The starting design was an antibody Fv modelled against a carboxypeptidase regulatory-like domain-containing protein from Salinivirga cyanobacteriivorans, with both chains resting mainly on the target's strands.

Target sequence: MCFMKNLLKIIISLSTITFVACESQKHISVTVIDEVTRQPLDSVFVQVDAGKNGVYDKNSDDGFTDESGKYETHMMIGCSFGCYDIRMTYTKPGYEKLIQLNNTIDTISLNKK

Starting design: VH: QVQLQQSDAELVKPGASVKISCKASGYTSTSYYMHWAKQKPEQGLEWIGYIRPAFGEIKYNEKFKGKATLTADKSSSTAYMQLNSLTSEDSAVYFCKRGSILHWGQGTTLTVSS VL: DIQMTQSPASLSVSVGETVTITCRASENIKNRLAWYQQKQGKSPQLLVYAADVLADGVPSRFSGSGSGTQYSLKINSLQSEDFGSYYCQHQENGIITFGGGTRLEIK

Folding the sequences together gives this model.
Amino acid sequence: MCFMKNLLKIIISLSTITFVACESQKHISVTVIDEVTRQPLDSVFVQVDAGKNGVYDKNSDDGFTDESGKYETHMMIGCSFGCYDIRMTYTKPGYEKLIQLNNTIDTISLNKK
Amino acid sequence: QVQLQQSDAELVKPGASVKISCKASGYTSTSYYMHWAKQKPEQGLEWIGYIRPAFGEIKYNEKFKGKATLTADKSSSTAYMQLNSLTSEDSAVYFCKRGSILHWGQGTTLTVSS
Amino acid sequence: DIQMTQSPASLSVSVGETVTITCRASENIKNRLAWYQQKQGKSPQLLVYAADVLADGVPSRFSGSGSGTQYSLKINSLQSEDFGSYYCQHQENGIITFGGGTRLEIK
Repeated sequence: MCFMKNLLKIIISLSTITFVACESQKHISVTVIDEVTRQPLDSVFVQVDAGKNGVYDKNSDDGFTDESGKYETHMMIGCSFGCYDIRMTYTKPGYEKLIQLNNTIDTISLNKK
Repeated sequence: QVQLQQSDAELVKPGASVKISCKASGYTSTSYYMHWAKQKPEQGLEWIGYIRPAFGEIKYNEKFKGKATLTADKSSSTAYMQLNSLTSEDSAVYFCKRGSILHWGQGTTLTVSS
Repeated sequence: DIQMTQSPASLSVSVGETVTITCRASENIKNRLAWYQQKQGKSPQLLVYAADVLADGVPSRFSGSGSGTQYSLKINSLQSEDFGSYYCQHQENGIITFGGGTRLEIK
């Protein structure tokens, strides 16, 4: 969802170019599990990056999953000319690295190597 | 490009207080941890504590309770650490650090001299 | 509180040698461990995270290993630019613990 905080300034216009600042607030909450056992995976390193056009230069958070396999973060994403893509990367020894774009699923499964 | 820019080196007298800043740019997270660490010359790193500005959450290493006070200004994306009642033992380089593993500030050298 | 014991505290070695630095944790830290290199006057730079994952741009002569309470950083065929200080770091629930550091010097 995009907030149009500067929309009221649109009214004042004679040949004025109106700039709309769009921001999208995101709450990311995932649970990471073993694909086969379906048990929660603690200590999975999660990296969350944002970017456009394949460039993820807005690193916004990183951390490890807890004993319940949970990872959580909050973001403010600019959407003025299309929203940033969100890339999430999951890394744990003995498991295949997983990279997801624009994830909408609350449960993430990792496969053992 | 993500960056943590710390305030300049400080030279202060014993008994004074100092406030070191750490300004973040290029980040989109609003729930981030901002950590602080101390490193005395030719010595190891010590964790001081963190602040999570979005939640007003602060945690201190027990060793630094009463010595350090962590604050933040969300509108300017700037975290602060105040060090009180300075002694020569507080002379060190202080780092801010964002997130669990990535992104360090460049360090702020504090010299406490009589 | 978790304690991290890093050894050796210092090491004098020649270019081309292989070095192993260790960190021992007071309890199982579940691979929540990073290794940093720090040049004099600079900020720490990430080498390894999640115990054994090499950070982007770090030469393959660096490797991390270990599990449970015992972790190692190995440097094969040391280069002149590898001299400096090394630290392990554990993080859990917002709490950070550093190892005591290892100073790697030219013999």

All structures and outcomes here came from computation, and none was checked by experiment. Binder residues carry H: or L: for the heavy or light chain, target residues have no prefix, and numbering is sequential along each chain.

CDR-H1 hydrogen-bonded to T73 and the backbone of H74 and M76. In CDR-H3, H:S100 hydrogen-bonded to D62 and H:I101 lay against F45. On the light chain, L:R32 engaged S43, F64 and T65, L:K30 formed a salt bridge with D42, and L:Y49 rested on F45 and T91.

Round 1 tried H:H103T, which was predicted to bind worse than the start. This CDR-H3 histidine had no steady target contact, and the variant could not be placed reliably, so the contacts offered no explanation.

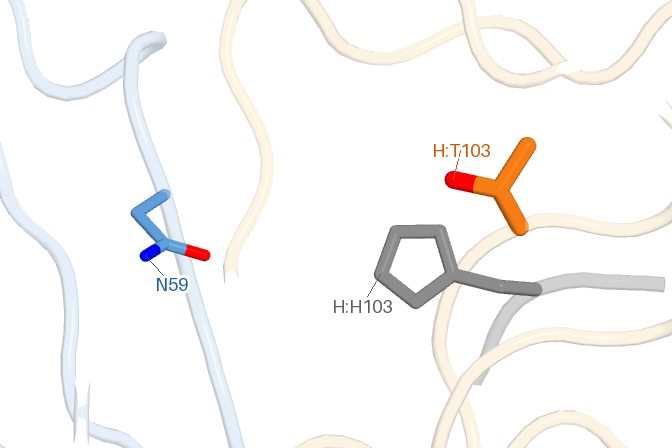
H:H103T near target N59, with the old side chain gray, the new one orange and the target blue. Throughout, dashed lines are the polar contacts of just the one model drawn; the description keeps to bonds found in a majority of the models.

Round 2, H:T30S + H:P53S, was disfavored by the calculation. H:T30 had bonded to H74 backbone to backbone, while H:P53 in CDR-H2 made no lasting contact. The variant's pose was uncertain, perhaps because the serines loosened the loops.

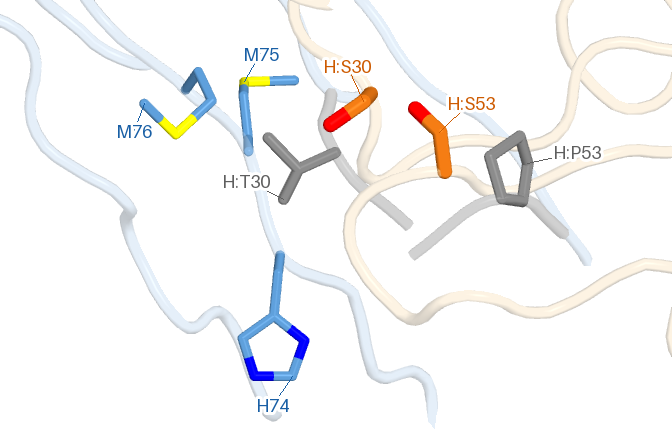
H:T30S + H:P53S beside target H74, M75 and M76.

In round 3, H:P53A + L:Q91Y gave a poorer predicted binder with no dependable pose. Neither the proline nor the CDR-L3 glutamine had touched the target consistently, leaving the cause unclear. The start remained the working design.

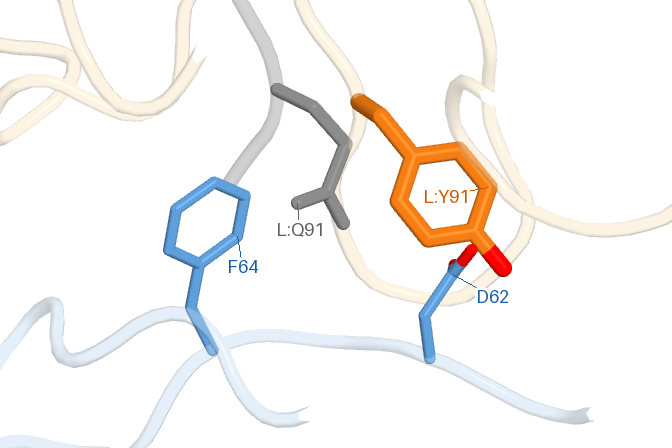
L:Q91Y near target D62 and F64.

Round 4 introduced H:L102G + L:D52E, which was predicted to bind far better and became the working design. Glycine gave up the leucine's contact with D62, while the CDR-L2 glutamate lay against P93 as the aspartate had. Elsewhere, H:R98 gained a hydrogen bond to N59, H:S100 met F45 and L:V53 reached P93. The L:K30 salt bridge and some CDR-L1 packing were lost. Removing a greasy side chain beside an acid may have let CDR-H3 settle, but neither substitution was tested alone.

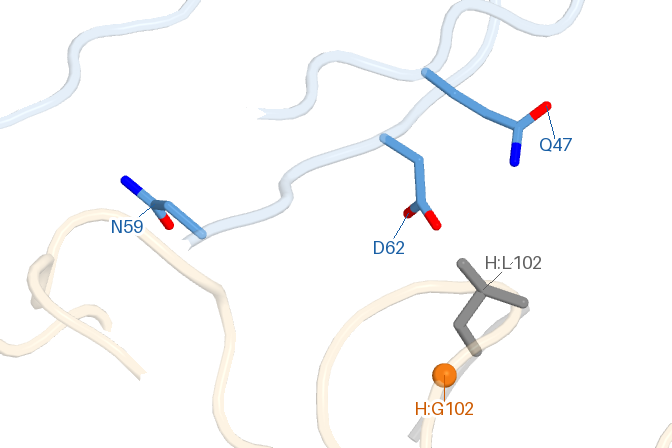
H:L102G with target Q47, N59 and D62.

In round 5 the substitutions were H:S29T + L:I96F, and the calculation favored them. H:S29 had by then only brushed N59, M75 and M76, whereas threonine, with its extra methyl group, packed against M76. Position L:96 in CDR-L3 made no steady contact either way. H:Y33 met D61, L:Q91 met F64, and H:R52 replaced H:S31 in bonding to the H74 backbone, while H:R98 lost its bonds to N59 and S60. Credit could not be divided, and both substitutions were carried forward.

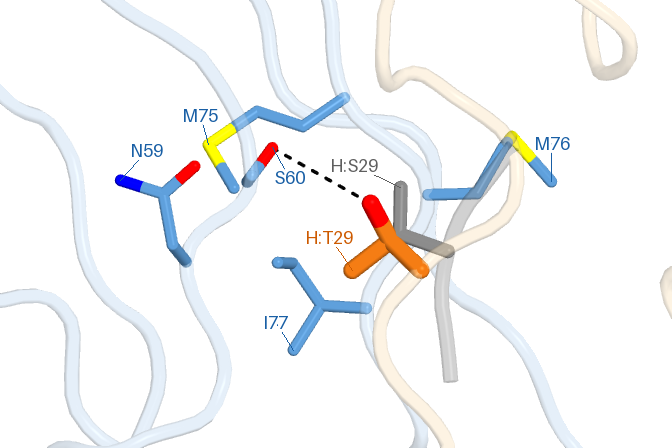
H:S29T among target N59, S60, M75, M76 and I77.

Round 6, H:Y32F, left predicted binding about the same and was not kept. Either ring only grazed S60 from CDR-H1, suggesting that the hydroxyl contributed little. New salt bridges from L:K30 and L:R32 to D42 brought no net benefit.

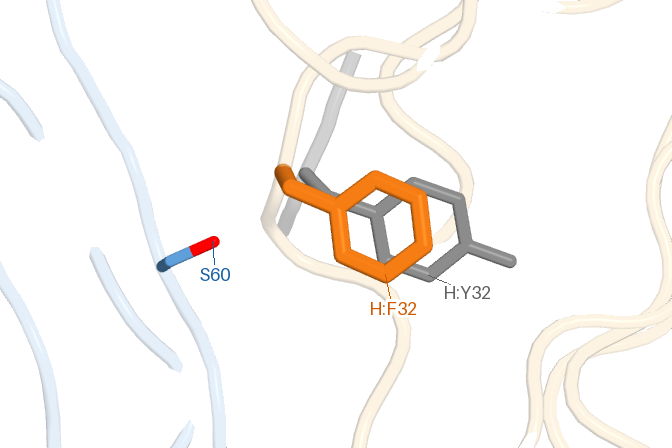
H:Y32F next to target S60.

Round 7 combined H:T28R + H:F55I and produced a poorer predicted binder. The arginine packed against K58 and N59 and bonded to the K58 backbone, where threonine had hardly reached. In CDR-H2, however, H:F55 had covered H74 and M75, and isoleucine merely skimmed Q25 and H74. H:R52 also lost its bond to H74. Losing the broad aromatic face may have outweighed the arginine's gains.

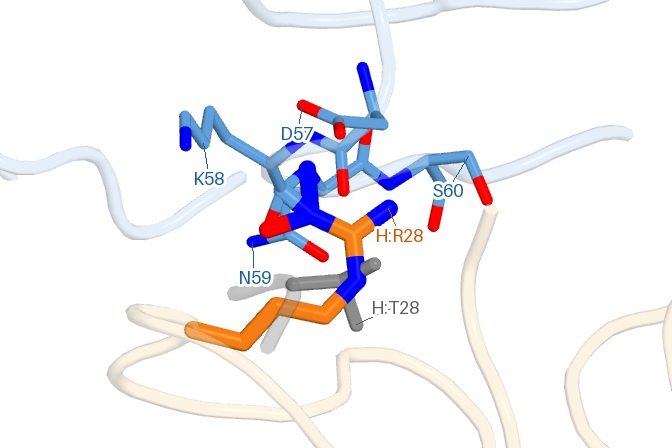
H:T28R alongside target D57, K58, N59 and S60.

Round 8, H:Y32F + L:V53I, was disfavored. Isoleucine in CDR-L2 touched T91 and P93 just as valine had, and the other changes repeated round 6. Since H:Y32F alone had been neutral, the bulkier isoleucine was the likelier cause, although the contacts did not show why.

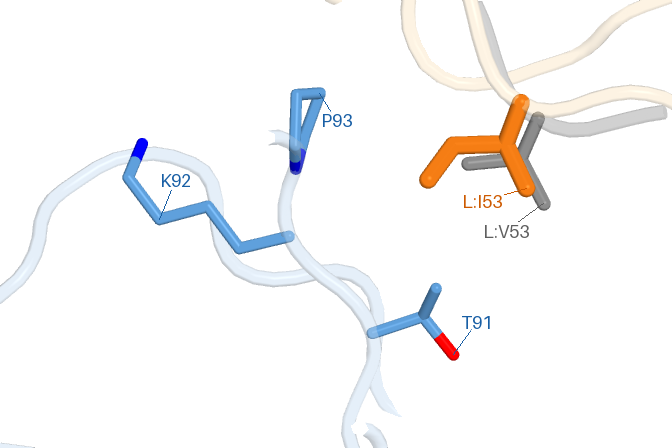
L:V53I by target T91, K92 and P93.

With H:I101Y + L:R32K, round 9 was predicted to bind far worse and yielded no reliable pose. H:I101 had rested on F45, while L:R32 had lain against F64 and hydrogen-bonded to S43 and the T65 backbone. Lysine lacks arginine's flat, donor-rich tip, and tyrosine is much larger than isoleucine, so either could have spoiled the fit.

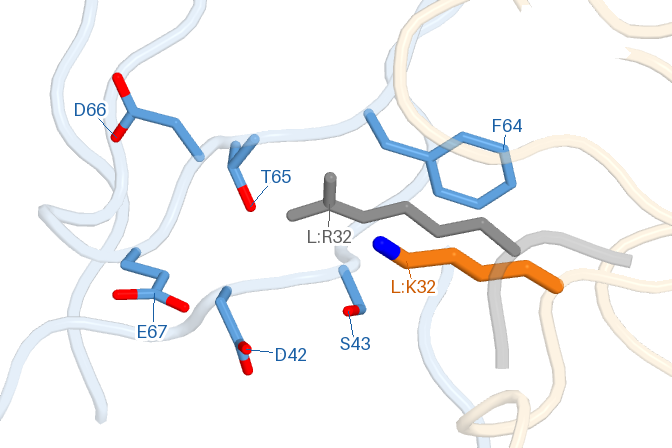
L:R32K with target D42, S43, F64 and T65.

Round 10 tested H:T28P + H:S100Y, which the calculation neither favored nor disfavored. Proline packed against D57 and Y84, where threonine had made only glancing contacts. Tyrosine kept the backbone bond to D62 but traded serine's side-chain bond for packing against F45 and F64, while L:A50 and L:Q91 lost F64. Gains and losses appeared to cancel, and the pair was set aside.

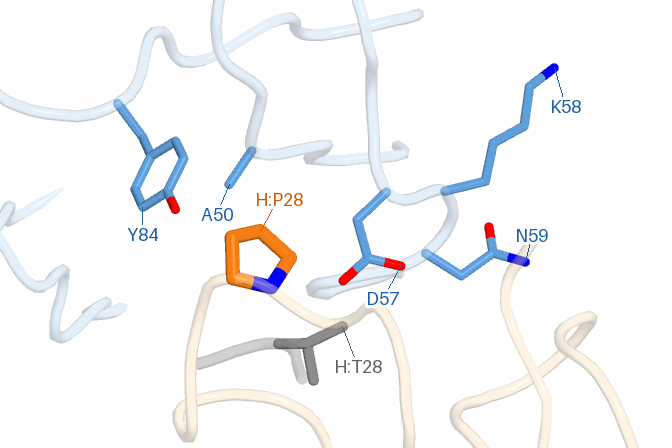
H:T28P near target D57, K58, N59 and Y84.

In round 11, L:Y49N alone made a far poorer predicted binder. This framework position still touched F45, so no lost partner explained the drop. A small polar amide was probably a weak replacement for an aromatic ring against phenylalanine.

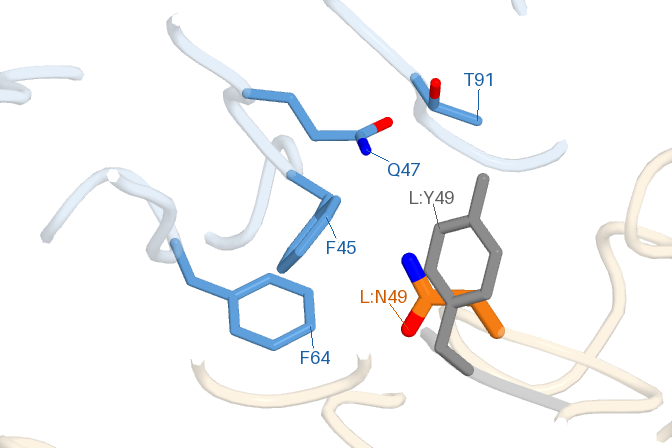
L:Y49N beside target F45, Q47, F64 and T91.

Round 12, H:S31N + H:R52E, was strongly disfavored, and the complex could not be modelled with confidence. H:S31 in CDR-H1 had sat against M75, and H:R52 in CDR-H2 had bonded to the H74 backbone. Glutamate cannot donate such a bond and might have been repelled by nearby D61, though the asparagine could also have contributed.

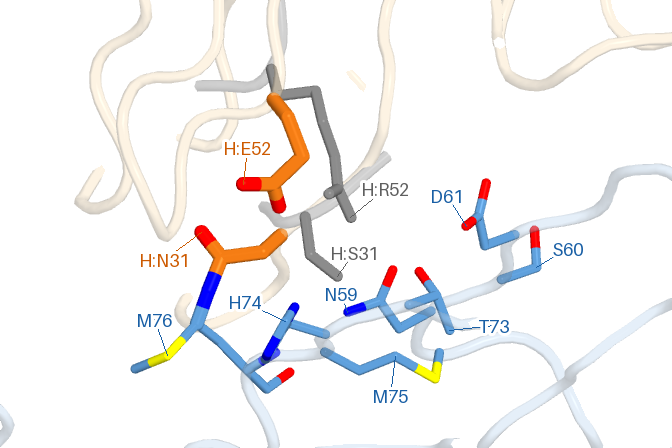
H:S31N + H:R52E with target N59, D61, H74 and M75.

Round 13 paired H:S31T + L:R32W and was predicted to bind far worse, again without a trustworthy pose. Threonine added a branch where serine had met M75. Tryptophan could in principle stack on F64, but seemed unlikely to reproduce arginine's bonds to S43 and T65. The two effects could not be separated.

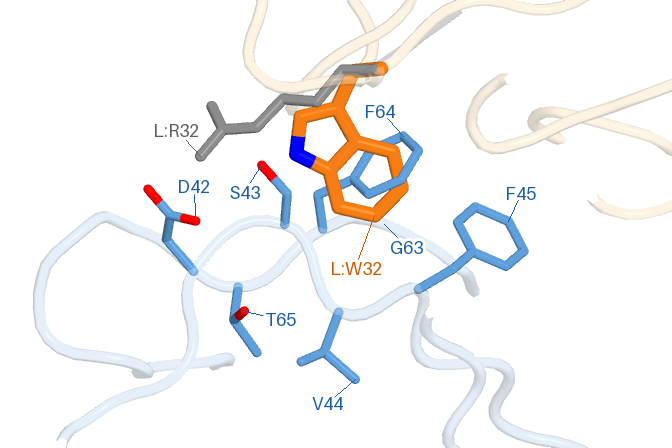
L:R32W laid onto the earlier design's pose, near target S43, F45, F64 and T65.

In round 14, H:I101L + L:Y49R gave a much poorer predicted binder whose placement was uncertain. Both original residues had leaned on F45. Reshaping one and charging the other plausibly disrupted the nonpolar cover over that ring.

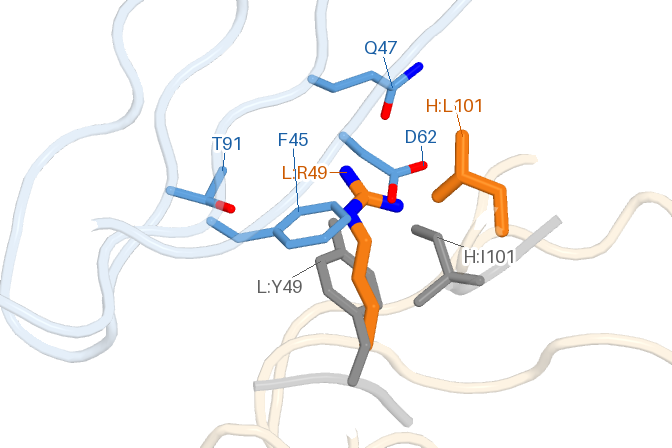
H:I101L + L:Y49R around target F45, Q47, D62 and T91.

Round 15, H:S100T, was predicted to bind about as well as the working design, which stayed unchanged. Threonine preserved serine's backbone and side-chain bonds to D62 and added contact with F45. L:R32 gained a salt bridge to D42, but L:A50 and L:Q91 left F64, as in round 10.

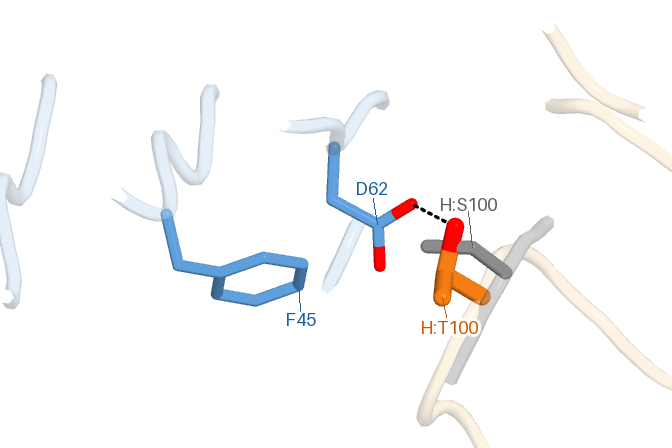
H:S100T with target F45 and D62.

Round 16 brought H:S31N + H:F55N, which the calculation heavily disfavored. H:N31 reached further than serine, bonding to the H74 backbone and touching H74, M75 and M76. H:N55, however, lost the phenylalanine's hold on H74 and M75. Together with round 7, this suggested that the ring mattered, although every pair that replaced H:S31 had also fared badly.

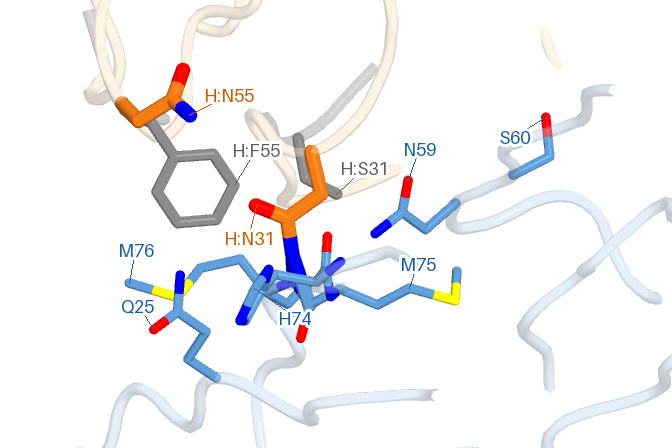
H:S31N + H:F55N near target Q25, H74, M75 and M76.

In round 17, H:Y33R made a better predicted binder and was carried forward. The CDR-H1 tyrosine had simply rested against D61, whereas arginine formed a salt bridge with it. The loop also gained hydrogen bonds from H:T29 to K58 and N59, and from the H:Y32 backbone to N59. Matching the acid's charge probably helped seat the whole loop.

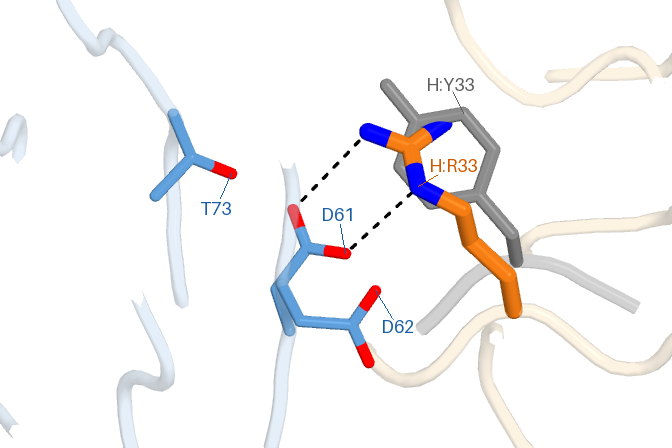
H:Y33R beside target D61, D62 and T73.

Round 18, H:R52N, was predicted to bind worse and was dropped. H:R52 had by then paired with D61 as well as bonding to the H74 backbone, and the shorter, neutral asparagine held neither. The H:R33 salt bridge and the H:Y32 bond to N59 also disappeared, suggesting that these contacts depended on one another.

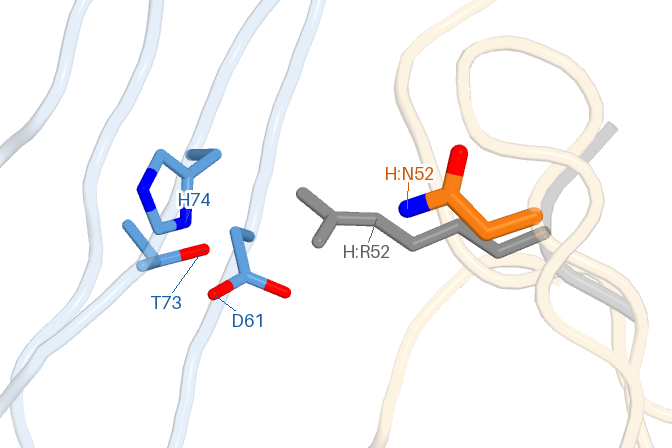
H:R52N with target D61, T73 and H74.

The best design was that of round 17, carrying H:S29T + H:Y33R + H:L102G + L:D52E + L:I96F. Its interface was confidently modelled, and it was predicted to bind far better than the start.

Final design: VH: QVQLQQSDAELVKPGASVKISCKASGYTTTSYRMHWAKQKPEQGLEWIGYIRPAFGEIKYNEKFKGKATLTADKSSSTAYMQLNSLTSEDSAVYFCKRGSIGHWGQGTTLTVSS VL: DIQMTQSPASLSVSVGETVTITCRASENIKNRLAWYQQKQGKSPQLLVYAAEVLADGVPSRFSGSGSGTQYSLKINSLQSEDFGSYYCQHQENGIFTFGGGTRLEIK

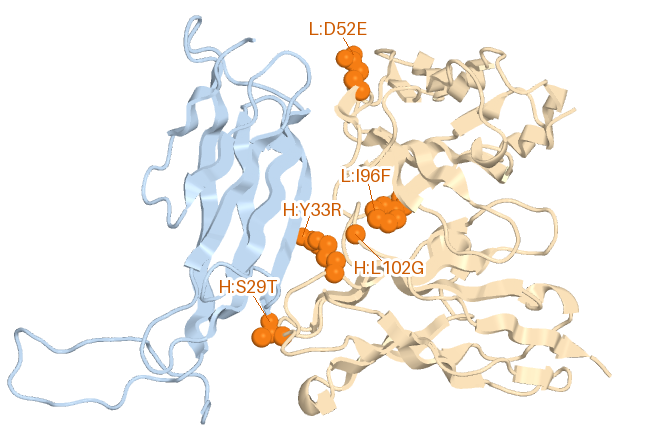
The whole final complex, with the target pale blue, the binder pale orange and the side chains that differ from the start as orange spheres.

Overall, the predictions favored long, positive side chains at H:33 and H:52 facing D61, and an aromatic ring at L:49 against F45, each supported by a single substitution. Paired substitutions pointed less firmly to isoleucine at H:101 on F45, phenylalanine at H:55 over H74 and M75, and arginine at L:32 among D42, S43, F64 and T65. With the same caution, they favored small hydroxyl residues at H:29 and H:31 along N59, valine at L:53, and glycine at H:102 together with glutamate at L:52. Position H:100 tolerated serine, threonine or, in a pair, tyrosine, each keeping the backbone bond to D62. The changes to avoid were swapping interface rings for small polar groups and removing positive charge near D61. Extra salt bridges to D42 were not enough to improve predicted binding.